# Redesigning a nanobody against a PadR family regulator

The target is a PadR family transcriptional regulator from Comamonadaceae.

Target sequence: MNAHQKLSPRHARVIQALLPGNWVIREALDRVAGSSNGPDVIYQLRGKFGYDAIESERIEAVDRDGKACQVGRYRLTQQGRERLAQISANANTHGEAAA

Starting nanobody, numbered sequentially along its chain: QVQLQESGGGLVQAGGSLRLSCAASGTIESFNFVGWYRQAPGKERELVAGISRGGSTGYADSVKSRFTISRDNAKNTVYLQMNSLKPEDTAVYYCAAFLVTDSLGVYWGQGTQVTVSS

Here is the predicted structure of the unmutated complex.
Amino acid sequence: MNAHQKLSPRHARVIQALLPGNWVIREALDRVAGSSNGPDVIYQLRGKFGYDAIESERIEAVDRDGKACQVGRYRLTQQGRERLAQISANANTHGEAAA
Amino acid sequence: QVQLQESGGGLVQAGGSLRLSCAASGTIESFNFVGWYRQAPGKERELVAGISRGGSTGYADSVKSRFTISRDNAKNTVYLQMNSLKPEDTAVYYCAAFLVTDSLGVYWGQGTQVTVSS
């Protein structure tokens, strides 16, 4: 019972980073995505898996100049993990299982 | 071709324990995530516990502290130790593995029945 959803390389890298369920800060997300706009990748992934699939929040941090700031961070939610698994179940319903 | 096989289910009295096994035909540590899901009759399949490639674990609130997920890379097996079982844990338990390459691959086992009698 196997299913696949095609991903761009950028989407694949971001999903890999989020799958552990740990928080990923914006700077790390941008590095993983390979662009200066990792949040756009998050927006696109939410479109694929639902808004509740990825949690985001802002946290207190210190910028490179030593000043207080807030940075974004992201993680895959339990809903997101369930939705990723449901892609396989839905694919099996609509297609033939590989043998 | 990735294949997963669950085992270790059965009938157990409330308060008892079971250990489920998910054996993989490939290298289990190459998966980005392996999870145990369960589905009771008439209910949606839910994630119970998961383990990432790096070893991070997570649990549903309903099983936290009672269930423990672990991985033995030498045996290509992920385990779910289920303690203090309750009738509400009765379900078919499925192992799922996620592999992310240029696509998201999700691989399921066939399921193993767990029945907890009161």

All structures and binding effects described here are predicted by computation, not measured in a laboratory.

## Round 1: Val100 to Ala and Leu104 to Gly

What happens when two side chains in the binder's CDR3 loop shrink?

Prediction: The pair is expected to hurt, and the starting design remains the current lead. Val100 rests against the target's Ala12 and Gln16, while Leu104 meets its Leu7 and Leu84. The variant has no reliable pose, perhaps because it gives up too much hydrophobic surface.

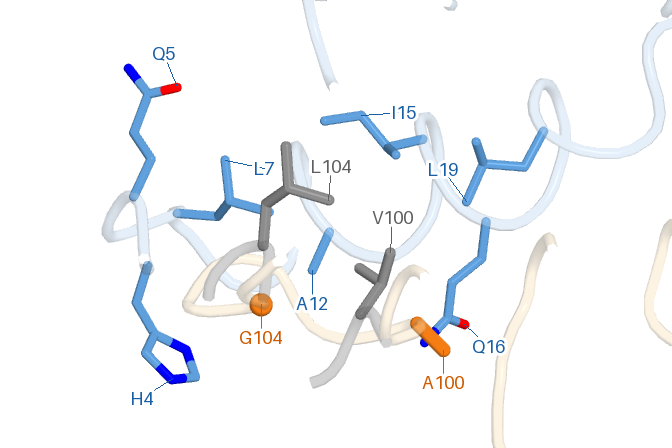
Val100 to Ala and Leu104 to Gly, overlaid on the earlier pose near target Leu7, Ala12 and Gln16, with old side chains gray, new ones orange and target residues blue. Throughout, dashed lines are the polar contacts of just the one model drawn; a bond that most other predictions lack is treated as absent in the text.

## Round 2: Gly105 to Asn

How does CDR3 respond to a polar side chain in place of glycine?

Prediction: Performance in silico is about the same, so the replacement is not kept. Gly105 only grazes the target's Ala3 and His4, and asparagine finds no lasting partner.

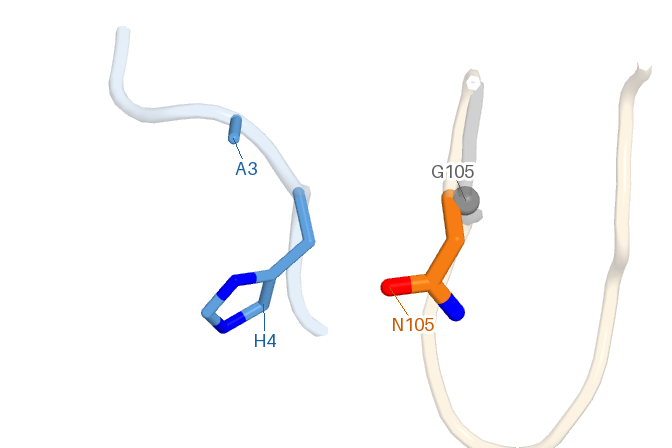
Gly105 to Asn beside target Ala3 and His4.

## Round 3: Phe33 to Tyr, Phe98 to Leu and Gly105 to Asn

What if that asparagine comes with a hydroxyl in CDR1 and one less ring in CDR3?

Prediction: This variant far outperforms the start in silico and becomes the current lead. Tyr33 preserves the packing against the target's Leu19 and Arg81 and adds a hydrogen bond to Arg81. Leu98 lets go of target Leu19 but keeps Leu84 and Ala85, and Asn105 now lies against target His4. The binder's Val106 also trades target Ser88 for the more hydrophobic Ile87. This round cannot assign credit to one replacement.

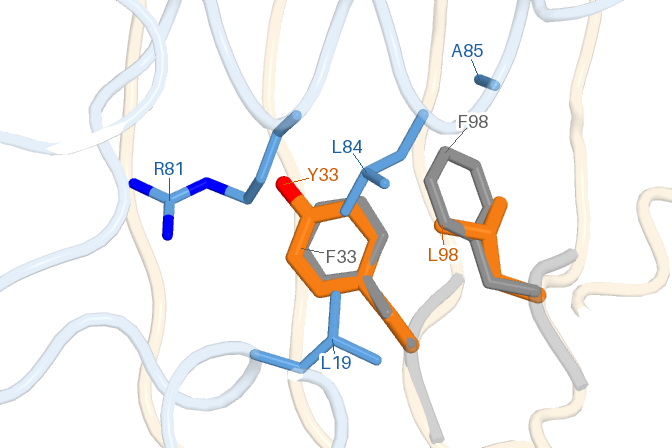
Phe33 to Tyr and Phe98 to Leu near target Leu19, Arg81, Leu84 and Ala85.

## Round 4: Leu98 to Phe and Asn105 to Thr

How does CDR3 fare with its ring restored and a branched residue at 105?

Prediction: The combination underperforms in silico and is dropped. Phe98 regains the target's Leu19, but Thr105 loses target His4 and merely brushes Ala3. The pose shifts, parting the binder's Val106 from target Ile87. The larger ring may seat the loop differently, though threonine could also be responsible.

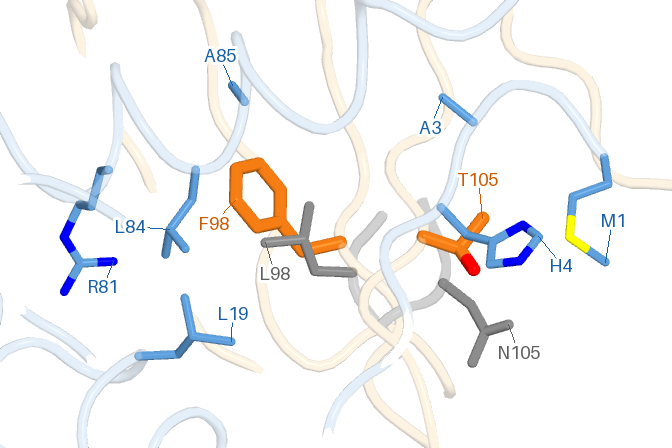
Leu98 to Phe and Asn105 to Thr near target His4, Leu19 and Leu84.

## Round 5: Ser103 to Leu

What does a larger, hydrophobic residue do at this CDR3 position?

Prediction: It is expected to hurt badly, and serine stays. Ser103 lightly touches the target's Gln5, Lys6 and Leu7, whereas the leucine variant yields no dependable pose. Leucine may be too bulky or too nonpolar beside this largely polar stretch.

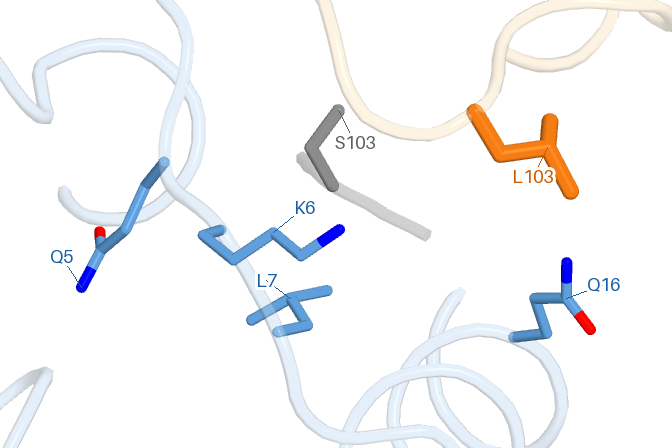
Ser103 to Leu, overlaid on the earlier pose beside target Gln5, Lys6 and Leu7.

## Round 6: Tyr59 to Thr, Leu104 to Phe and Val106 to Thr

What follows from a smaller CDR2 residue, plus a ring and a hydroxyl in CDR3?

Prediction: The trio underperforms severely in silico and is discarded. Tyr59 only skims the target's Gln78, but Leu104 nestles among its Leu7, Phe49, Leu84 and Ile87, and Val106 covers its Ala85 and Ile87. No convincing pose emerges. Crowding or added polarity at that hydrophobic patch is a plausible cause.

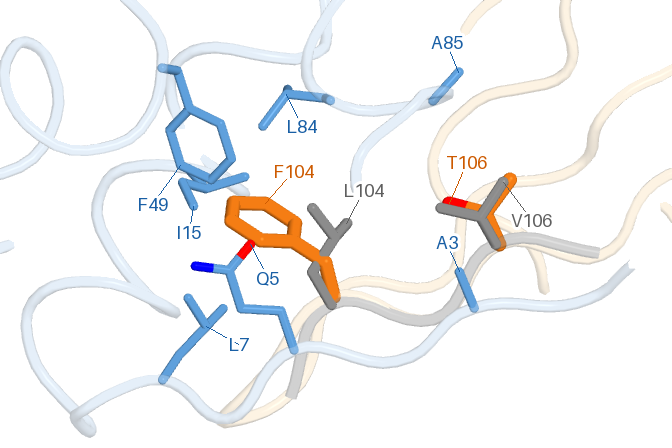
Leu104 to Phe and Val106 to Thr, overlaid on the earlier pose near target Leu7, Phe49 and Ala85.

## Round 7: Val106 to Gly

What happens when this CDR3 side chain is removed?

Prediction: The loss is expected to hurt greatly, so valine remains. Val106 pairs its backbone with the target's Ala3 while its side chain meets Ala85 and Ile87. With glycine, the binder has no well-defined placement. Valine probably both supplies packing and favors the extended backbone that pairing requires.

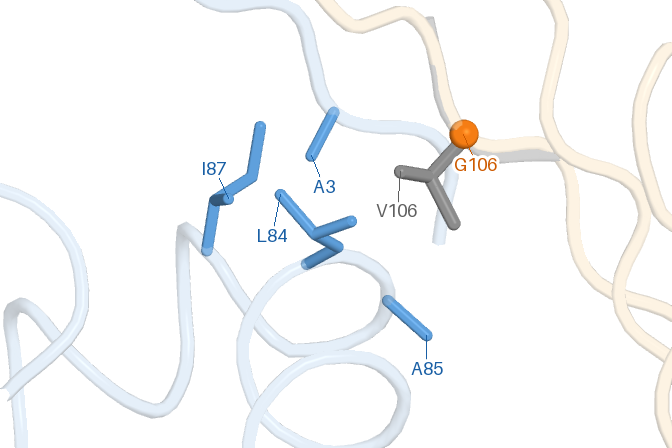
Val106 to Gly, overlaid on the earlier pose near target Ala3, Ala85 and Ile87.

## Round 8: Tyr33 to Leu

How does an aliphatic side chain compare with an aromatic one in CDR1?

Prediction: Leucine underperforms by a wide margin in silico and is not kept. The binder adopts a different pose, with residue 33 leaving the target's Leu19 and Arg81 for Ala12, Arg13 and Gln16. A flat ring may be what holds it against the leucine and the long arginine side chain.

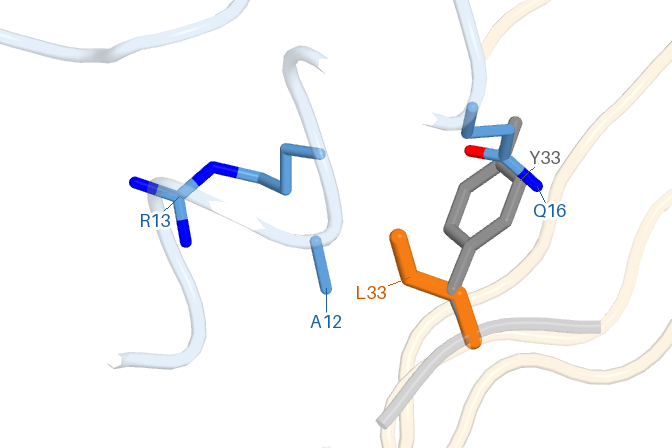
Tyr33 to Leu near target Ala12, Arg13 and Gln16, with the old binder overlaid on the new pose.

## Round 9: Tyr33 to Phe

And if the ring stays but its hydroxyl goes?

Prediction: Little change is expected, and the current lead retains tyrosine. Phe33 still lies against the target's Leu19 and Arg81, without the hydrogen bond. The ring therefore seems to matter more than the hydroxyl, which points to Leu98, perhaps together with Asn105, as the source of the gain in round 3.

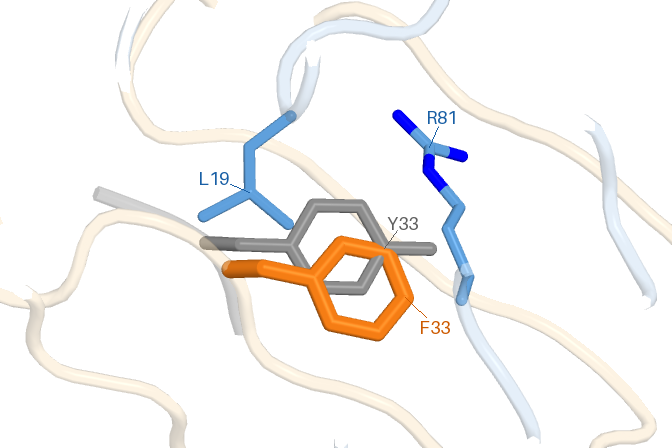
Tyr33 to Phe beside target Leu19 and Arg81.

## Round 10: Ser52 to Arg

What does a long, positively charged side chain do in CDR2?

Prediction: Arginine is expected to hurt sharply and is set aside. Ser52 sits against the target's Pro20, and the variant finds no reliable pose. There may be too little room beside that loop.

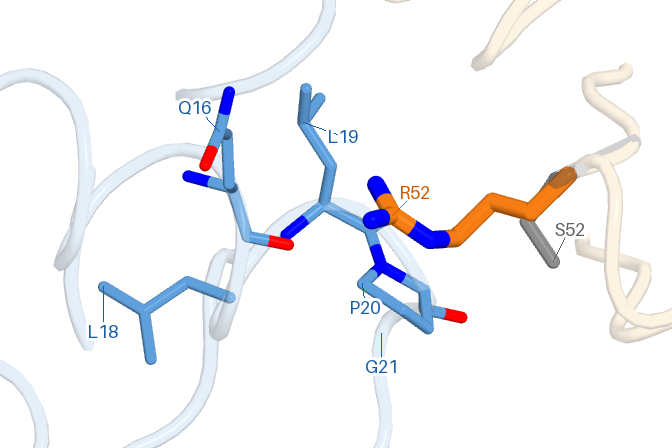
Ser52 to Arg, overlaid on the earlier pose near target Leu19, Pro20 and Gly21.

## Round 11: Val34 to Met, Ser56 to Thr and Asn105 to Asp

How does the binder fare with one replacement in each CDR?

Prediction: It underperforms in silico, leaving the current lead in place. Residue 34 has no steady target contact either way. Thr56 turns a faint touch on the target's Pro20 into packing, and Asp105 swaps packing on target His4 for a hydrogen bond. The binder's Trp108 loses its hydrogen bond to the backbone of target Ala85, but these mixed changes do not clearly explain the decline.

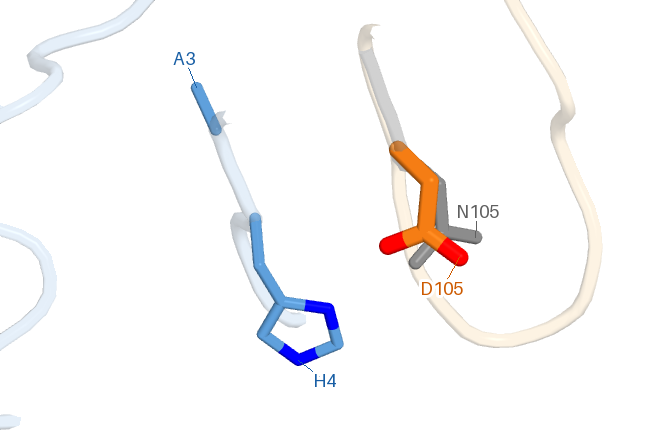
Asn105 to Asp beside target Ala3 and His4.

## Round 12: Val100 to Met, Thr101 to Ser and Val106 to Thr

What comes of a longer, a smaller and a more polar residue together in CDR3?

Prediction: The set is expected to hurt badly and is dropped. Val100 meets the target's Ala12 and Gln16, Thr101 just grazes Ala12, and Val106 covers Ala85 and Ile87. No dependable pose remains. Thr106 is a suspect because round 6 also includes it, but it is never tested alone.

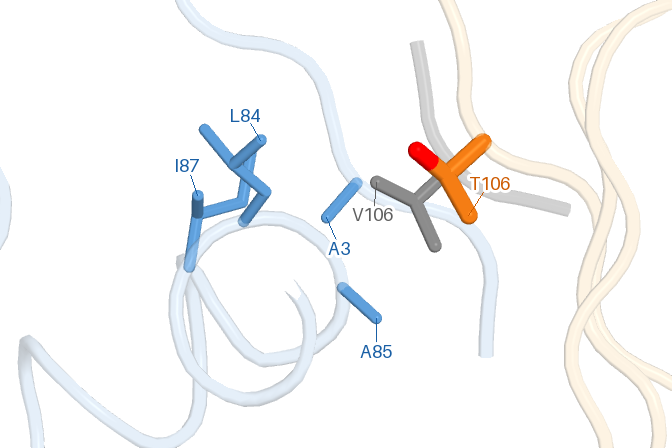
Val106 to Thr, overlaid on the earlier pose near target Ala85 and Ile87.

## Round 13: Gly58 to Gln

How does a long, neutral, polar side chain behave at this CDR2 position?

Prediction: Glutamine is expected to help, and this variant becomes the current lead. Gly58 makes no lasting target contact, whereas Gln58 hydrogen-bonds to the backbone of the target's Pro20 and leans on its Arg81. Its reach apparently lets it bridge a target loop and helix.

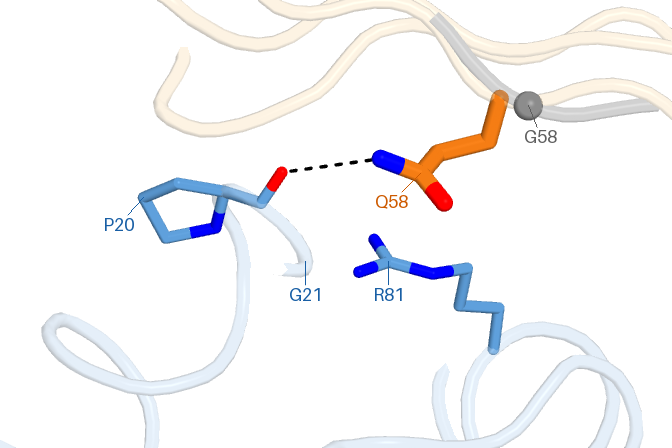
Gly58 to Gln near target Pro20, Gly21 and Arg81.

## Round 14: Thr101 to Gln

What does the same side chain do in CDR3?

Prediction: Here it underperforms heavily in silico, so threonine stays. Thr101 scarcely reaches the target's Ala12, yet the variant has no convincing pose. Contacts do not explain this; threonine may help shape the loop.

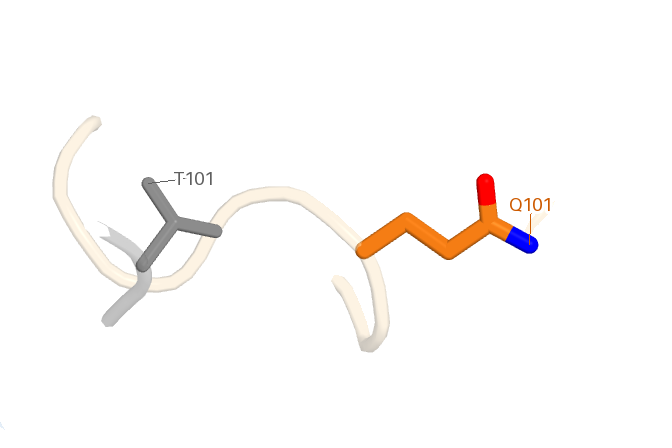
Close-up of Thr101 to Gln, overlaid on the earlier pose, with no target residue near enough to draw.

## Round 15: Asp102 to Thr and Ser103 to Thr

What happens with two neighboring threonines in CDR3?

Prediction: The pair outperforms the current lead in silico and takes its place. Thr102 gives up aspartate's salt bridge to the target's Lys6 but keeps the backbone hydrogen bond with Leu7. Thr103 packs against target His4 and Gln5, where serine had only light contact, and the binder's Val100 gains target Ile15. Threonine favors extended backbones, which may suit pairing with this target strand, though neither replacement is tested separately.

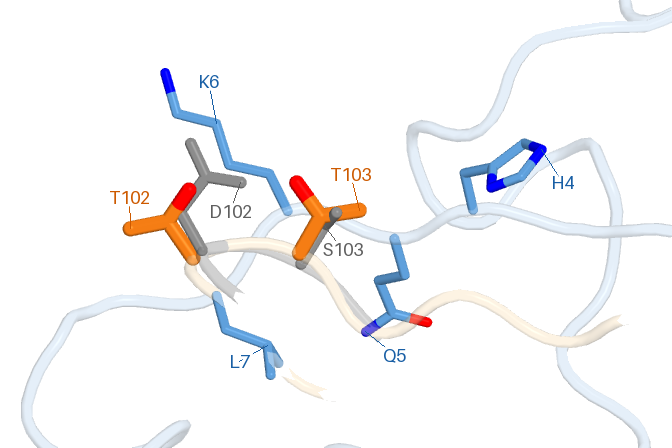
Asp102 to Thr and Ser103 to Thr along target His4, Gln5, Lys6 and Leu7.

## Round 16: Val106 to Ala and Tyr107 to Met

How does the end of CDR3 respond to a shorter side chain beside a more flexible one?

Prediction: These replacements are expected to hurt greatly and are not kept. Ala106 retains the target's Ala85 but loses Ile87 and the backbone bond to Ala3. Met107 keeps target Asn2 but loses His4. Together they appear to loosen the loop's hold on the target's N-terminus.

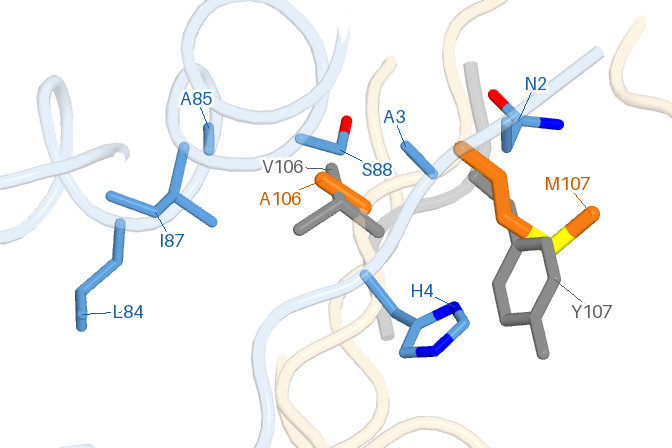
Val106 to Ala and Tyr107 to Met near target Asn2, Ala3, His4 and Ile87.

## Round 17: Val106 to His

What about a larger, polar ring at this position?

Prediction: Histidine underperforms in silico, so the current lead stands. The pose shifts as residue 106 leaves the target's Ala3 and Ile87, hydrogen-bonding instead to Ser88 and the backbone of Ala89 and Ala91. The binder's framework residues Tyr37 and Arg45 also lose hydrogen bonds. The new bonds seemingly cannot make up for the original fit.

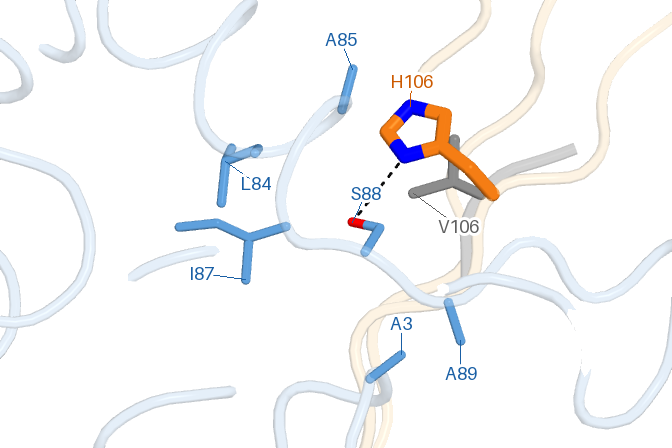
Val106 to His near target Ala3, Ile87, Ser88 and Ala89.

## Round 18: Asn32 to Gly and Ser52 to Ala

What happens when CDR1 and CDR2 each give up a polar group?

Prediction: The change is expected to hurt severely and is discarded. Asn32 only brushes the target's Gln16 and Leu19, but Ser52 in the current lead hydrogen-bonds to the Leu19 backbone, which alanine's side chain cannot do. No reliable pose emerges, and added flexibility from glycine may share the blame.

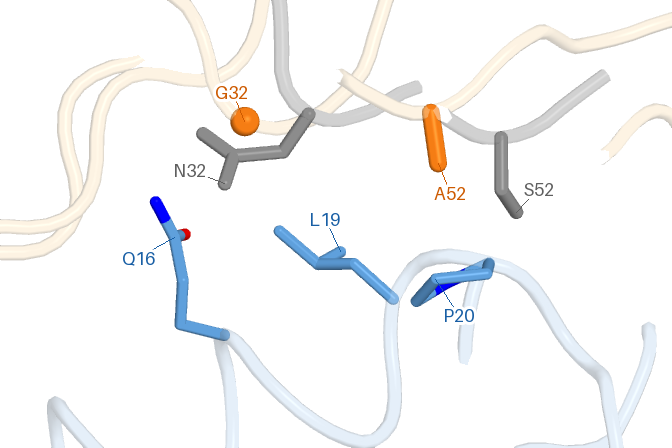
Asn32 to Gly and Ser52 to Ala near target Gln16, Leu19 and Pro20.

## The resulting design

The best design comes from round 15 and carries Tyr33, Gln58, Leu98, Thr102, Thr103 and Asn105. It far outperforms the start in silico, with a confidently predicted interface.

Its sequence: QVQLQESGGGLVQAGGSLRLSCAASGTIESFNYVGWYRQAPGKERELVAGISRGGSTQYADSVKSRFTISRDNAKNTVYLQMNSLKPEDTAVYYCAALLVTTTLNVYWGQGTQVTVSS

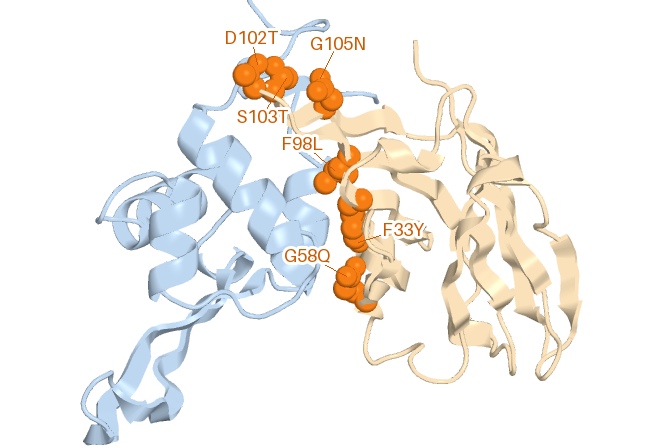
The whole final complex, with the target pale blue, the binder pale orange and side chains that differ from the start as orange spheres.

## What this target wants from a binder

The predictions favor a CDR3 that runs along the target's N-terminal segment, with binder residues 102, 104 and 106 pairing backbones with target Leu7, Gln5 and Ala3. Threonines at 102 and 103 suit this arrangement even without a salt bridge, while Asn105 and Tyr107 lie against target His4.

Medium-sized aliphatic side chains carry the packing: the binder's Leu98, Leu104 and Val106 cover the patch around target Leu84, Ala85 and Ile87, and Val100 meets target Ala12, Ile15 and Gln16. Around target Leu19, Pro20 and Arg81, the models favor an aromatic ring at binder position 33, a small hydrogen-bonding serine at 52 and glutamine at 58. Framework residues Tyr37, Arg45, Leu47 and Trp108 also contact the target's Gln78 to Gln86 helix, though none is varied here.

The predictions argue against removing the ring at 33, replacing Val106, shrinking 100 and 104 together, or introducing long or bulky side chains at 52, 101 or 103, even where the existing residue hardly touches the target.